# Nanobody side chains against the helix and strand surface of a RelE/ParE toxin

This site asks a binder to satisfy charged and nonpolar groups at close quarters. Its helices mix acidic side chains with basic, aromatic and aliphatic ones, and an adjoining strand offers backbone hydrogen bonding. The target is a type II toxin-antitoxin system RelE/ParE family toxin from Pseudomonadota, and the binder is a 114-residue nanobody. Every structure and binding outcome described here is computed rather than measured.

Target sequence: MPRVDLTHDADDDLEKIFDHLARFDAKNAAAKVREIHRELSVLAQSPMIGRPLSGDIRELLIGKRPHGYTARYRYTRGGIVLILSIRSQRQG

Starting nanobody: QVQLVESGGGLVQAEGSLRLSCLVSGDIFDVYTLGWYRQAPGKQREFVARINSLGNIYYADSVRGRFTISKDNSKKTLYLQMGSLQPEDTAVYYCRLGIYRAYWGQGTQVTVSS

This is the structural model for those sequences.
């Protein structure tokens, strides 16, 4: 099974998501980040599940609007799943 | 508030080993990226190793193969196993939690003698 890695930018995105949510609802902020972790971990078993965008880049929808997120990741056969960004589905 | 308490530093001869620990308070241990940085006298603080919230591990080239970062979620403790230590590894070692809004420990001195 391929490994799922976060780029530095994706790590940063996730930390900002947590900090933002924690200002409004600290209990739910940690739960949401753990949900994102679980959804990203699915890519270890199913790296092709995300919608193709361009080349090796795919997009995974996490959760439902308006509280959902979009992860963009790169995967090549035999490679790793590299999470490039995590963005709120709401326009920021 | 978040507190980071480092331990395990000291004086060691070249080629020796040390294990640093960092105890993190609070229920956020598994949410943030955790890392080790170091600062030698007169130098800028530099990255040593980190483990992100998914468990991915990254090392500075200068320590790869000699140092091992790990964590124990149940004990809320971050570790740095340092092997094959050289005088160039002498520095104050800092535990860090977070990336953009970082929390730092007070540091622990590691001194490697010839």
């Amino acid at each position: 099974m391929p490994r799922v890695d976060l780029t530095h930018d994706a790590d940063d995105d996730l930390e900002k998501i947590f900090d933002h949510l924690a200002r409004f609802d600290a209990k739910n902020a940690a739960a949401k980040v753990r949900e994102i972790h679980r959804e990203l971990s699915v890519l270890a078993q199913s790296p092709m599940i995300g919608r193709p965008l361009s080349g090796d880049i795919r997009e995974l929808l996490i959760g439902k609007r308006p509280h959902g997120y979009t992860a963009r990741y790169r995967y090549t056969r035999g490679g790793i799943v590299l999470i490039l960004s995590i963005r709120s589905q709401r326009q920021g | 508030q978040v507190q980071l308490v480092e331990s395990g530093g000291g004086l060691v001869q070249a080629e020796g080993s040390l294990r640093l620990s960092c105890l993190v308070s609070g229920d956020i241990f598994d949410v943030y990226t955790l890392g080790w940085y170091r600062q030698a006298p007169g130098k800028q603080r530099e990255f040593v190793a980190r483990i992100n919230s998914l468990g991915n591990i990254y090392y500075a080239d200068s320590v790869r193969g000699r140092f091992t970062i790990s964590k124990d979620n149940s004990k809320k403790t971050l570790y740095l196993q340092m092997g094959s230590l050289q005088p160039e590894d002498t520095a104050v070692y800092y535990c860090r939690l977070g990336i953009y809004r970082a929390y730092w420990g007070q540091g622990t001195q590691v001194t490697v003698s010839s």

Residues are numbered sequentially along each chain, not by an antibody scheme. Each step makes one mutation in the parent, meaning the best design so far.

## CDR1 and the nonpolar helical patch

For the binder carrying V31A in CDR1, predicted association with the target is strongly disfavored relative to the parent. The valine rests against target F18, A30 and V33, whereas alanine keeps F18 and V33 but no longer reaches A30. The branched side chain probably fills this patch in a way that a single methyl group cannot. V31 is retained.

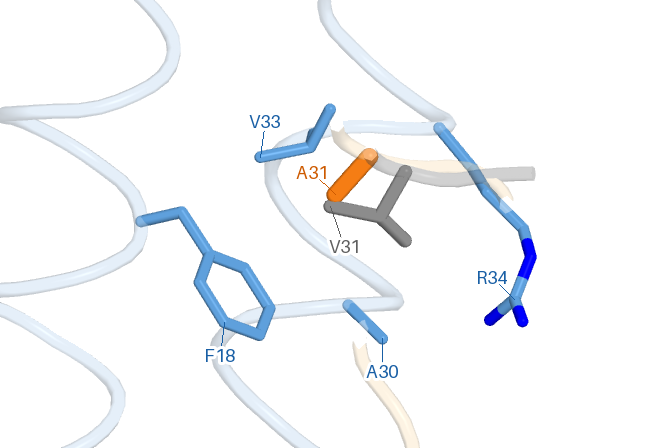
V31A near target F18, A30, V33 and R34, with the old side chain in gray, the new one in orange and target residues in blue. These views use one predicted model apiece and draw its polar contacts as dashes; some don't hold up in repeat predictions, and the text doesn't count them.

## CDR2 between strand and helices

Predicted binding after L54S in CDR2 is much weaker. Leucine lies against target L6 and H37, and serine trades those contacts for a hydrogen bond to target D11. Binder Y58 also loses its bond to the target L6 backbone, and binder I99 its packing with D11. The new polar contact appears to be poor compensation for the lost nonpolar bulk, and L54 stays.

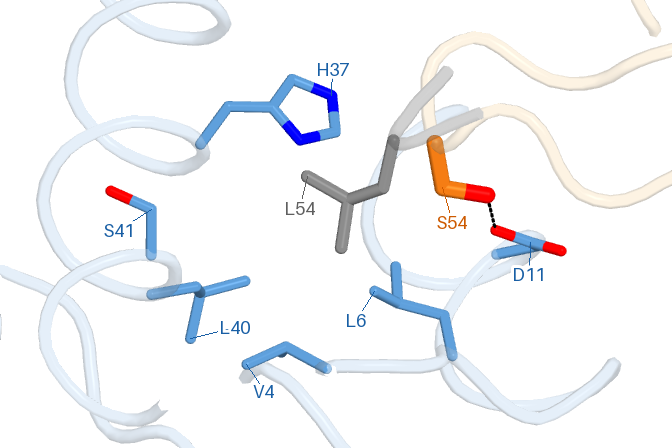
L54S with target V4, L6, D11, H37, L40 and S41.

Given N52K in CDR2, the variant is expected to roughly equal the parent in binding. Asparagine touches and hydrogen bonds to target D11, while lysine forms salt bridges with target D5 and D11 and bonds to the L6 backbone. Binder L54 gains target L40, and binder S53 switches its hydrogen bond from target H37 to D11, but binder N56 and Y58 lose their bonds to the L6 backbone. Gains and losses may cancel, and the mutation is not adopted.

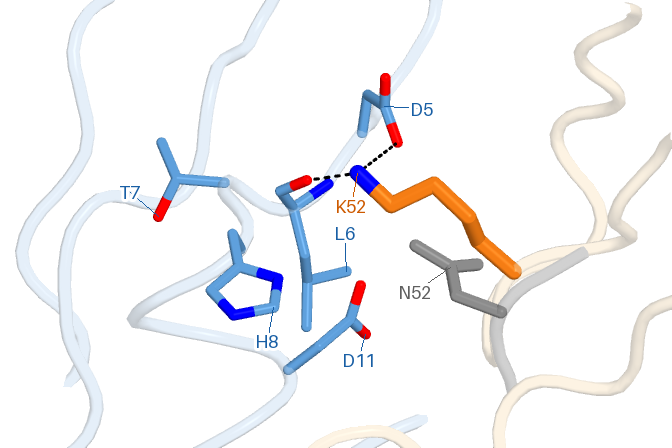
N52K with target D5, L6, T7, H8 and D11.

Carrying N56L in CDR2, the modelled complex appears far less stable than the parent. Asparagine hydrogen bonds to the backbone of target V4 and L6, and both touches and bonds to D5. The leucine variant cannot be placed reliably on the target, so its contacts are unknown. A side chain without hydrogen-bonding groups plausibly suits this strand poorly, and N56 is kept.

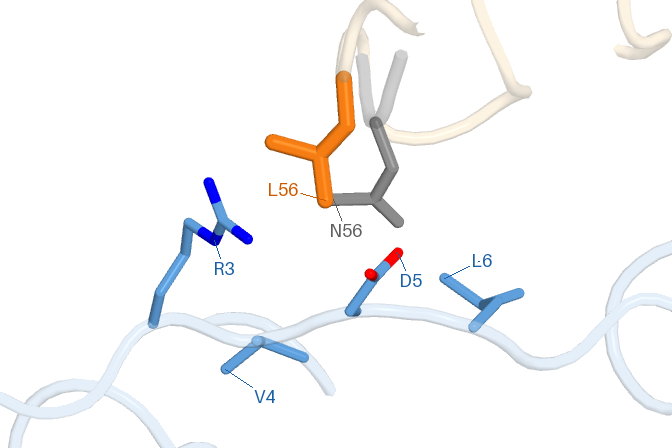
N56L with target R3, V4, D5 and L6.

On this prediction, L54F in CDR2 would make binding essentially no different. Phenylalanine preserves the leucine's contacts with target L6 and H37 and extends to V4 and L40. The position seems to accept a larger nonpolar group without rewarding the added surface. The parent keeps leucine.

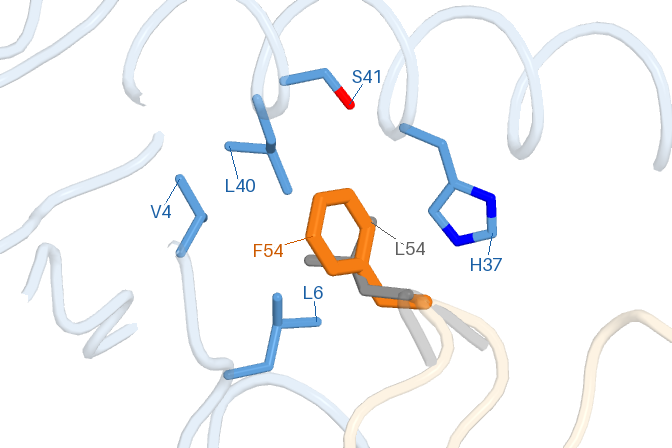
L54F with target V4, L6, H37, L40 and S41.

## Charged helical residues opposite CDR3 and CDR1

For Y100R in CDR3, the model expects binding to rise. Like the tyrosine, arginine lies along target E15 and K16 and makes a backbone hydrogen bond to E15, but it also reaches target D12 and forms a salt bridge there. Binder I99 gains packing with D12, and binder S53 with target H37. The charge pairing likely outweighs the repulsion from nearby K16. This variant becomes the parent.

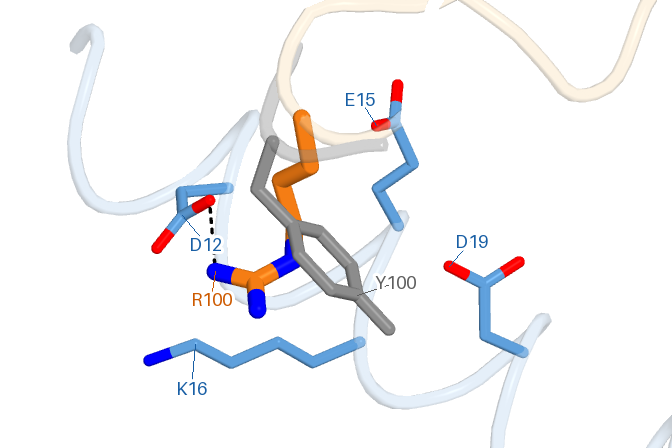
Y100R with target D12, E15, K16 and D19.

With D27S in CDR1, predicted association is disfavored relative to the parent. Aspartate holds target R34 through a salt bridge and a backbone hydrogen bond, whereas serine only grazes R34 and A30. Binder S53 also loses its packing with target H37. A short neutral side chain is presumably a poor substitute for the carboxylate opposite this arginine, so D27 remains.

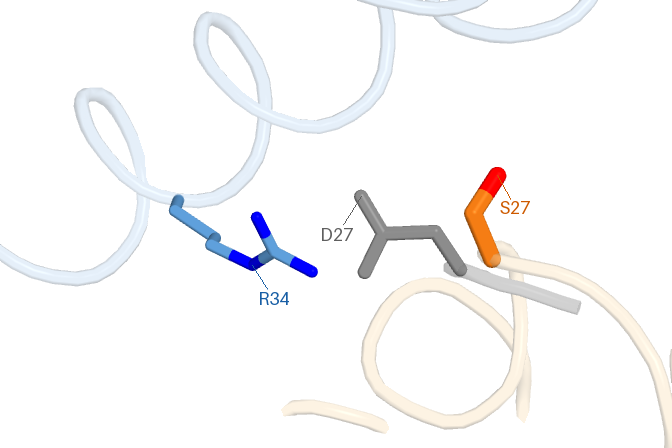
D27S with target R34.

Modelled binding after R100F in CDR3 is weaker. Phenylalanine keeps the backbone bond to target E15 and the contact with K16, but gives up the D12 salt bridge and the packing with D12 and E15. Removing the like-charge pairing with K16 does not make up the difference. Both aromatics tried here trail arginine, which suggests that the bridge to D12 is what matters. R100 is retained.

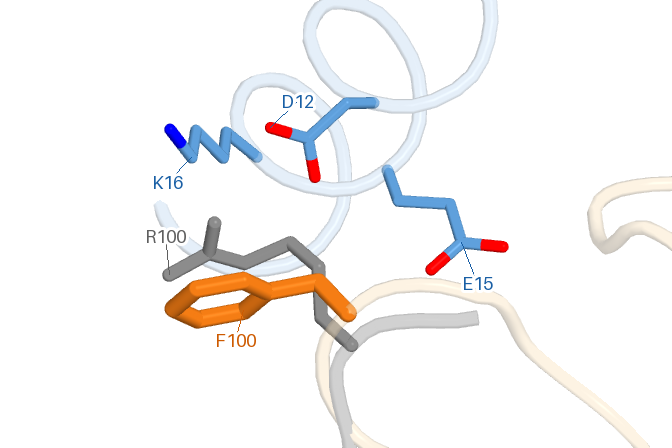
R100F with target D12, E15 and K16.

## The surface around target H8, D11 and the strand

Given N52Y in CDR2, the variant is expected to surpass the parent. Where asparagine engages only target D11, tyrosine lies against both D11 and H8 and hydrogen bonds to H8. The asparagine's bond to D11 is gone, but binder T33 and S53 now bond to that residue. In exchange, S53 loses its packing with target H37, and binder N56 its bonds to target D5 and the V4 backbone. The ring's reach to H8 and the rearranged bonding around D11 probably account for the gain. Y52 joins R100 in the parent.

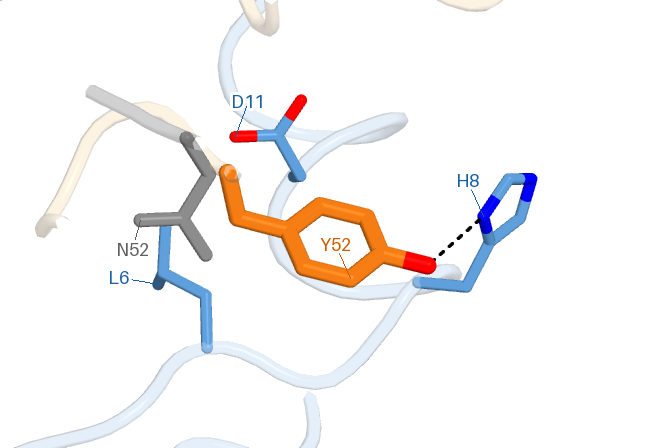
N52Y with target L6, H8 and D11.

Carrying N56R in CDR2, the predicted complex appears less stable than the parent. Arginine matches the asparagine in touching target D5 and bonding to the L6 backbone, and makes no salt bridge with D5. Elsewhere, binder V31 shifts from target A30 to R34. These small differences do not clearly explain the loss, although ordering a long flexible side chain may carry a cost. N56 stays.

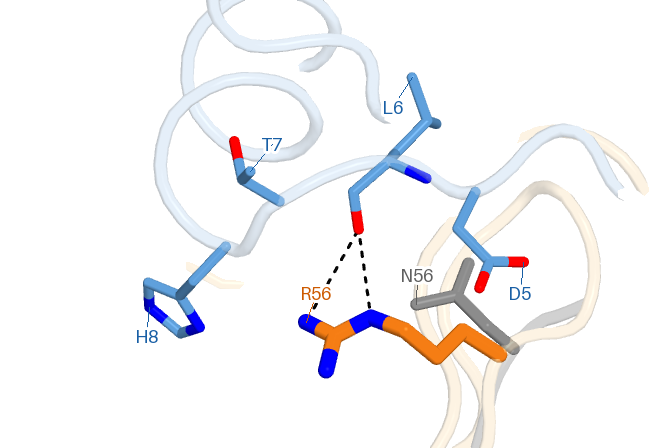
N56R with target D5, L6, T7 and H8.

On this prediction, T33S in CDR1 would make binding stronger. Threonine hydrogen bonds to target D11, while serine, smaller by one methyl group, only brushes it. The contacts do not explain this gain, since a bond is lost and none is added. The parent now carries S33 alongside Y52 and R100.

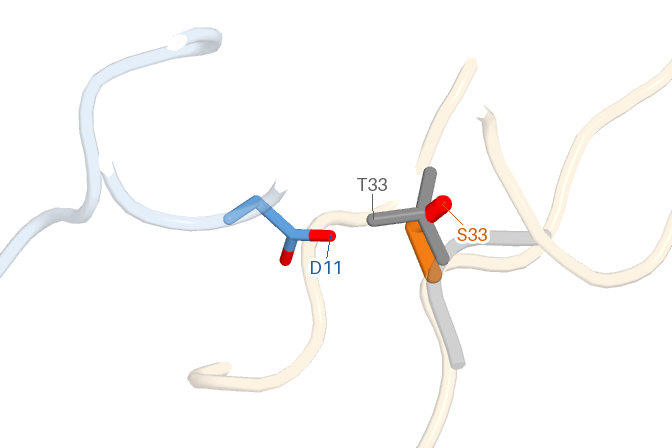
T33S with target D11.

For L54Y in CDR2, the model expects binding to fall sharply. Leucine in this parent contacts target L6, H37 and L40, whereas tyrosine keeps L6 and H37, loses L40 and adds V4 and S41. CDR3 loosens too: binder I99 loses its packing with target D12, R100 its packing with target E15, and R101 its backbone bond to E15. Because phenylalanine is tolerated, the hydroxyl may be what fits badly and displaces the binder, though the two rings are tested in different parents. L54 is kept.

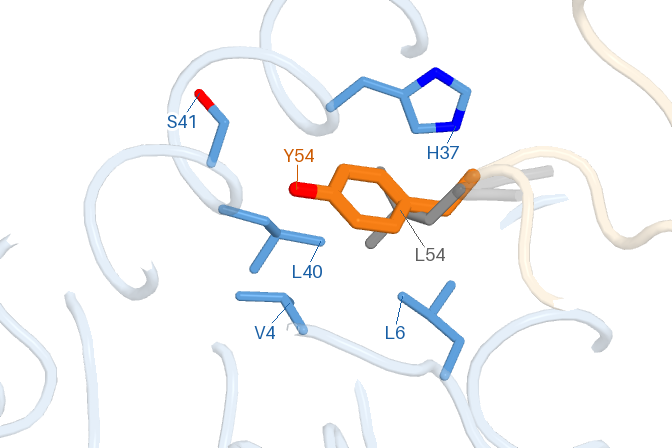
L54Y with target V4, L6, H37, L40 and S41.

## The acidic helix face and its binder neighbors

For the binder carrying R50N in CDR2, predicted association is less favorable than for the parent. Arginine makes only marginal contact with target H8, and asparagine has no consistent contact with the target. Binder Y52, however, loses its hydrogen bond to H8. The arginine may help to position that tyrosine, or supply useful positive charge near an acidic surface. R50 remains.

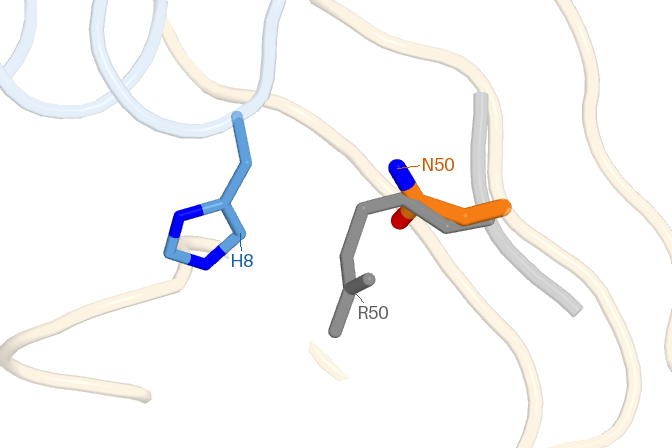
R50N with target H8.

Computed binding after G98Y in CDR3 is much weaker. Both residues scarcely meet target E15, so the ring adds little contact of its own. Binder S33 and R50 gain a hydrogen bond and a salt bridge, respectively, with target D11. However, binder Y52 and I99 lose their respective hydrogen bond and packing with target H8, and binder S53 loses a bond to D11. Glycine may provide space or a backbone shape that the surrounding loops need, and it is retained.

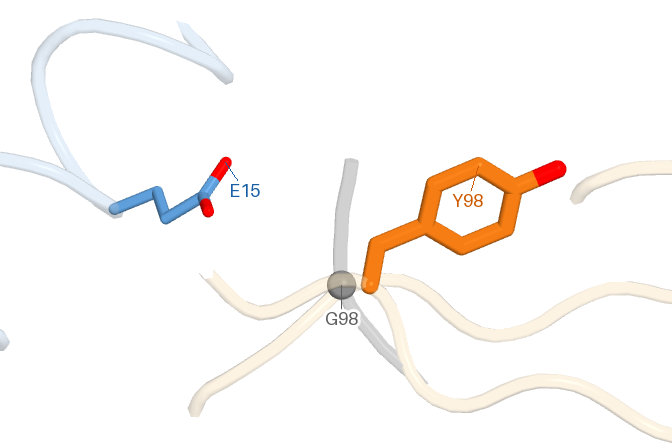
G98Y with target E15.

Given Y52R in CDR2, the variant is expected to fall short of the parent. Tyrosine here touches target L6, H8 and D11 and bonds to H8. Arginine keeps L6 and D11 and forms a salt bridge with D11, but leaves H8. Binder S33 and N56 gain bonds to target D11 and D5, respectively, while binder S53 loses one to D11. As with lysine, a salt bridge brings no net gain, which suggests that engaging H8 is worth more. Y52 stays.

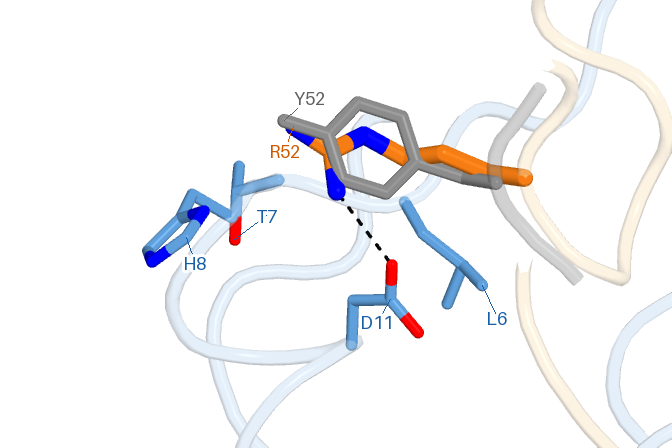
Y52R with target L6, T7, H8 and D11.

Carrying Y52E in CDR2, the modelled complex appears far less stable than the parent. Glutamate loses the tyrosine's contacts and places a negative charge beside target D11. Binder S53 loses its bond to target H37, I99 its packing with target D12, and R101 its backbone bond to target E15. Repulsion added to the loss of the ring would explain why this fares worse than arginine. The parent is unchanged.

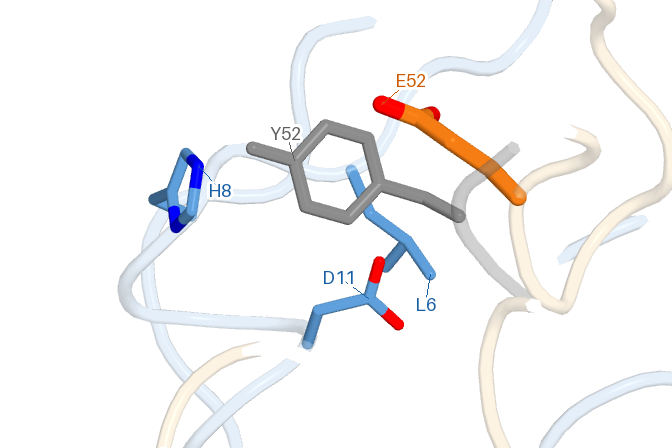
Y52E with target L6, H8 and D11.

On this prediction, R101T in CDR3 would leave binding about the same. Both residues hydrogen bond to target E15 through the backbone, and threonine adds a bond to target D19. The shared main-chain contact seems to matter more than the side chain. The mutation is not carried forward.

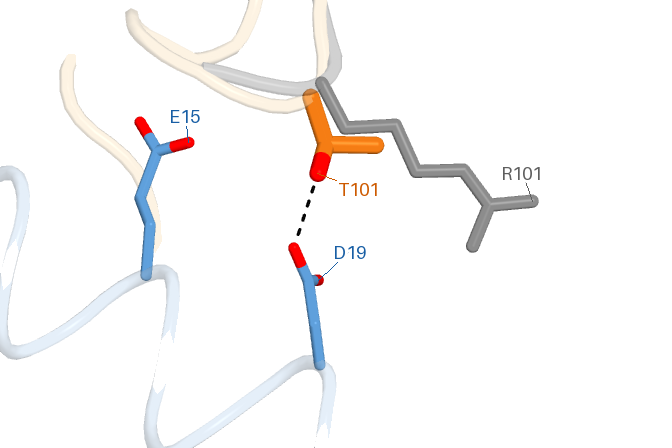
R101T with target E15 and D19.

## The resulting complex

The best design overall combines T33S, N52Y and Y100R. It is predicted to bind far better than the starting nanobody, and its interface is modelled with confidence.

Final nanobody: QVQLVESGGGLVQAEGSLRLSCLVSGDIFDVYSLGWYRQAPGKQREFVARIYSLGNIYYADSVRGRFTISKDNSKKTLYLQMGSLQPEDTAVYYCRLGIRRAYWGQGTQVTVSS

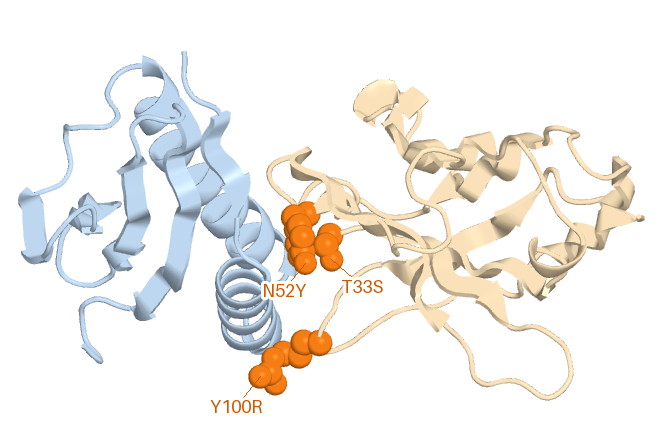
The whole final complex, with the target in pale blue, the binder in pale orange and side chains that differ from the start as orange spheres.

## What this target asks of a binder

In CDR1, the predictions favor valine over alanine at position 31 against target F18, A30 and V33, and an acid at 27 opposite target R34. Serine is preferred to threonine at 33, for reasons the contacts leave open. Binder I28, D30 and Y32 also contact the target but are untested.

In CDR2, they favor tyrosine at 52 to engage target H8 and D11, supported by binder R50, with S53 bonding to target D11 and H37. Position 54 suits a nonpolar side chain, leucine or phenylalanine, against target L6, H37 and L40. Position 56 suits asparagine, a compact hydrogen-bonding group beside the target strand.

In CDR3, they favor glycine at 98 and arginine at 100, paired with target D12. The backbone of binder residues 99 to 101 holds target E15, and 101 accepts arginine or threonine.

The largest predicted penalties come from shrinking 31, placing an acid at 52, introducing serine or tyrosine at 54, putting leucine at 56 and adding bulk at 98. Extra contacts alone are a poor guide, since several variants gain salt bridges or hydrogen bonds without any improvement in predicted binding.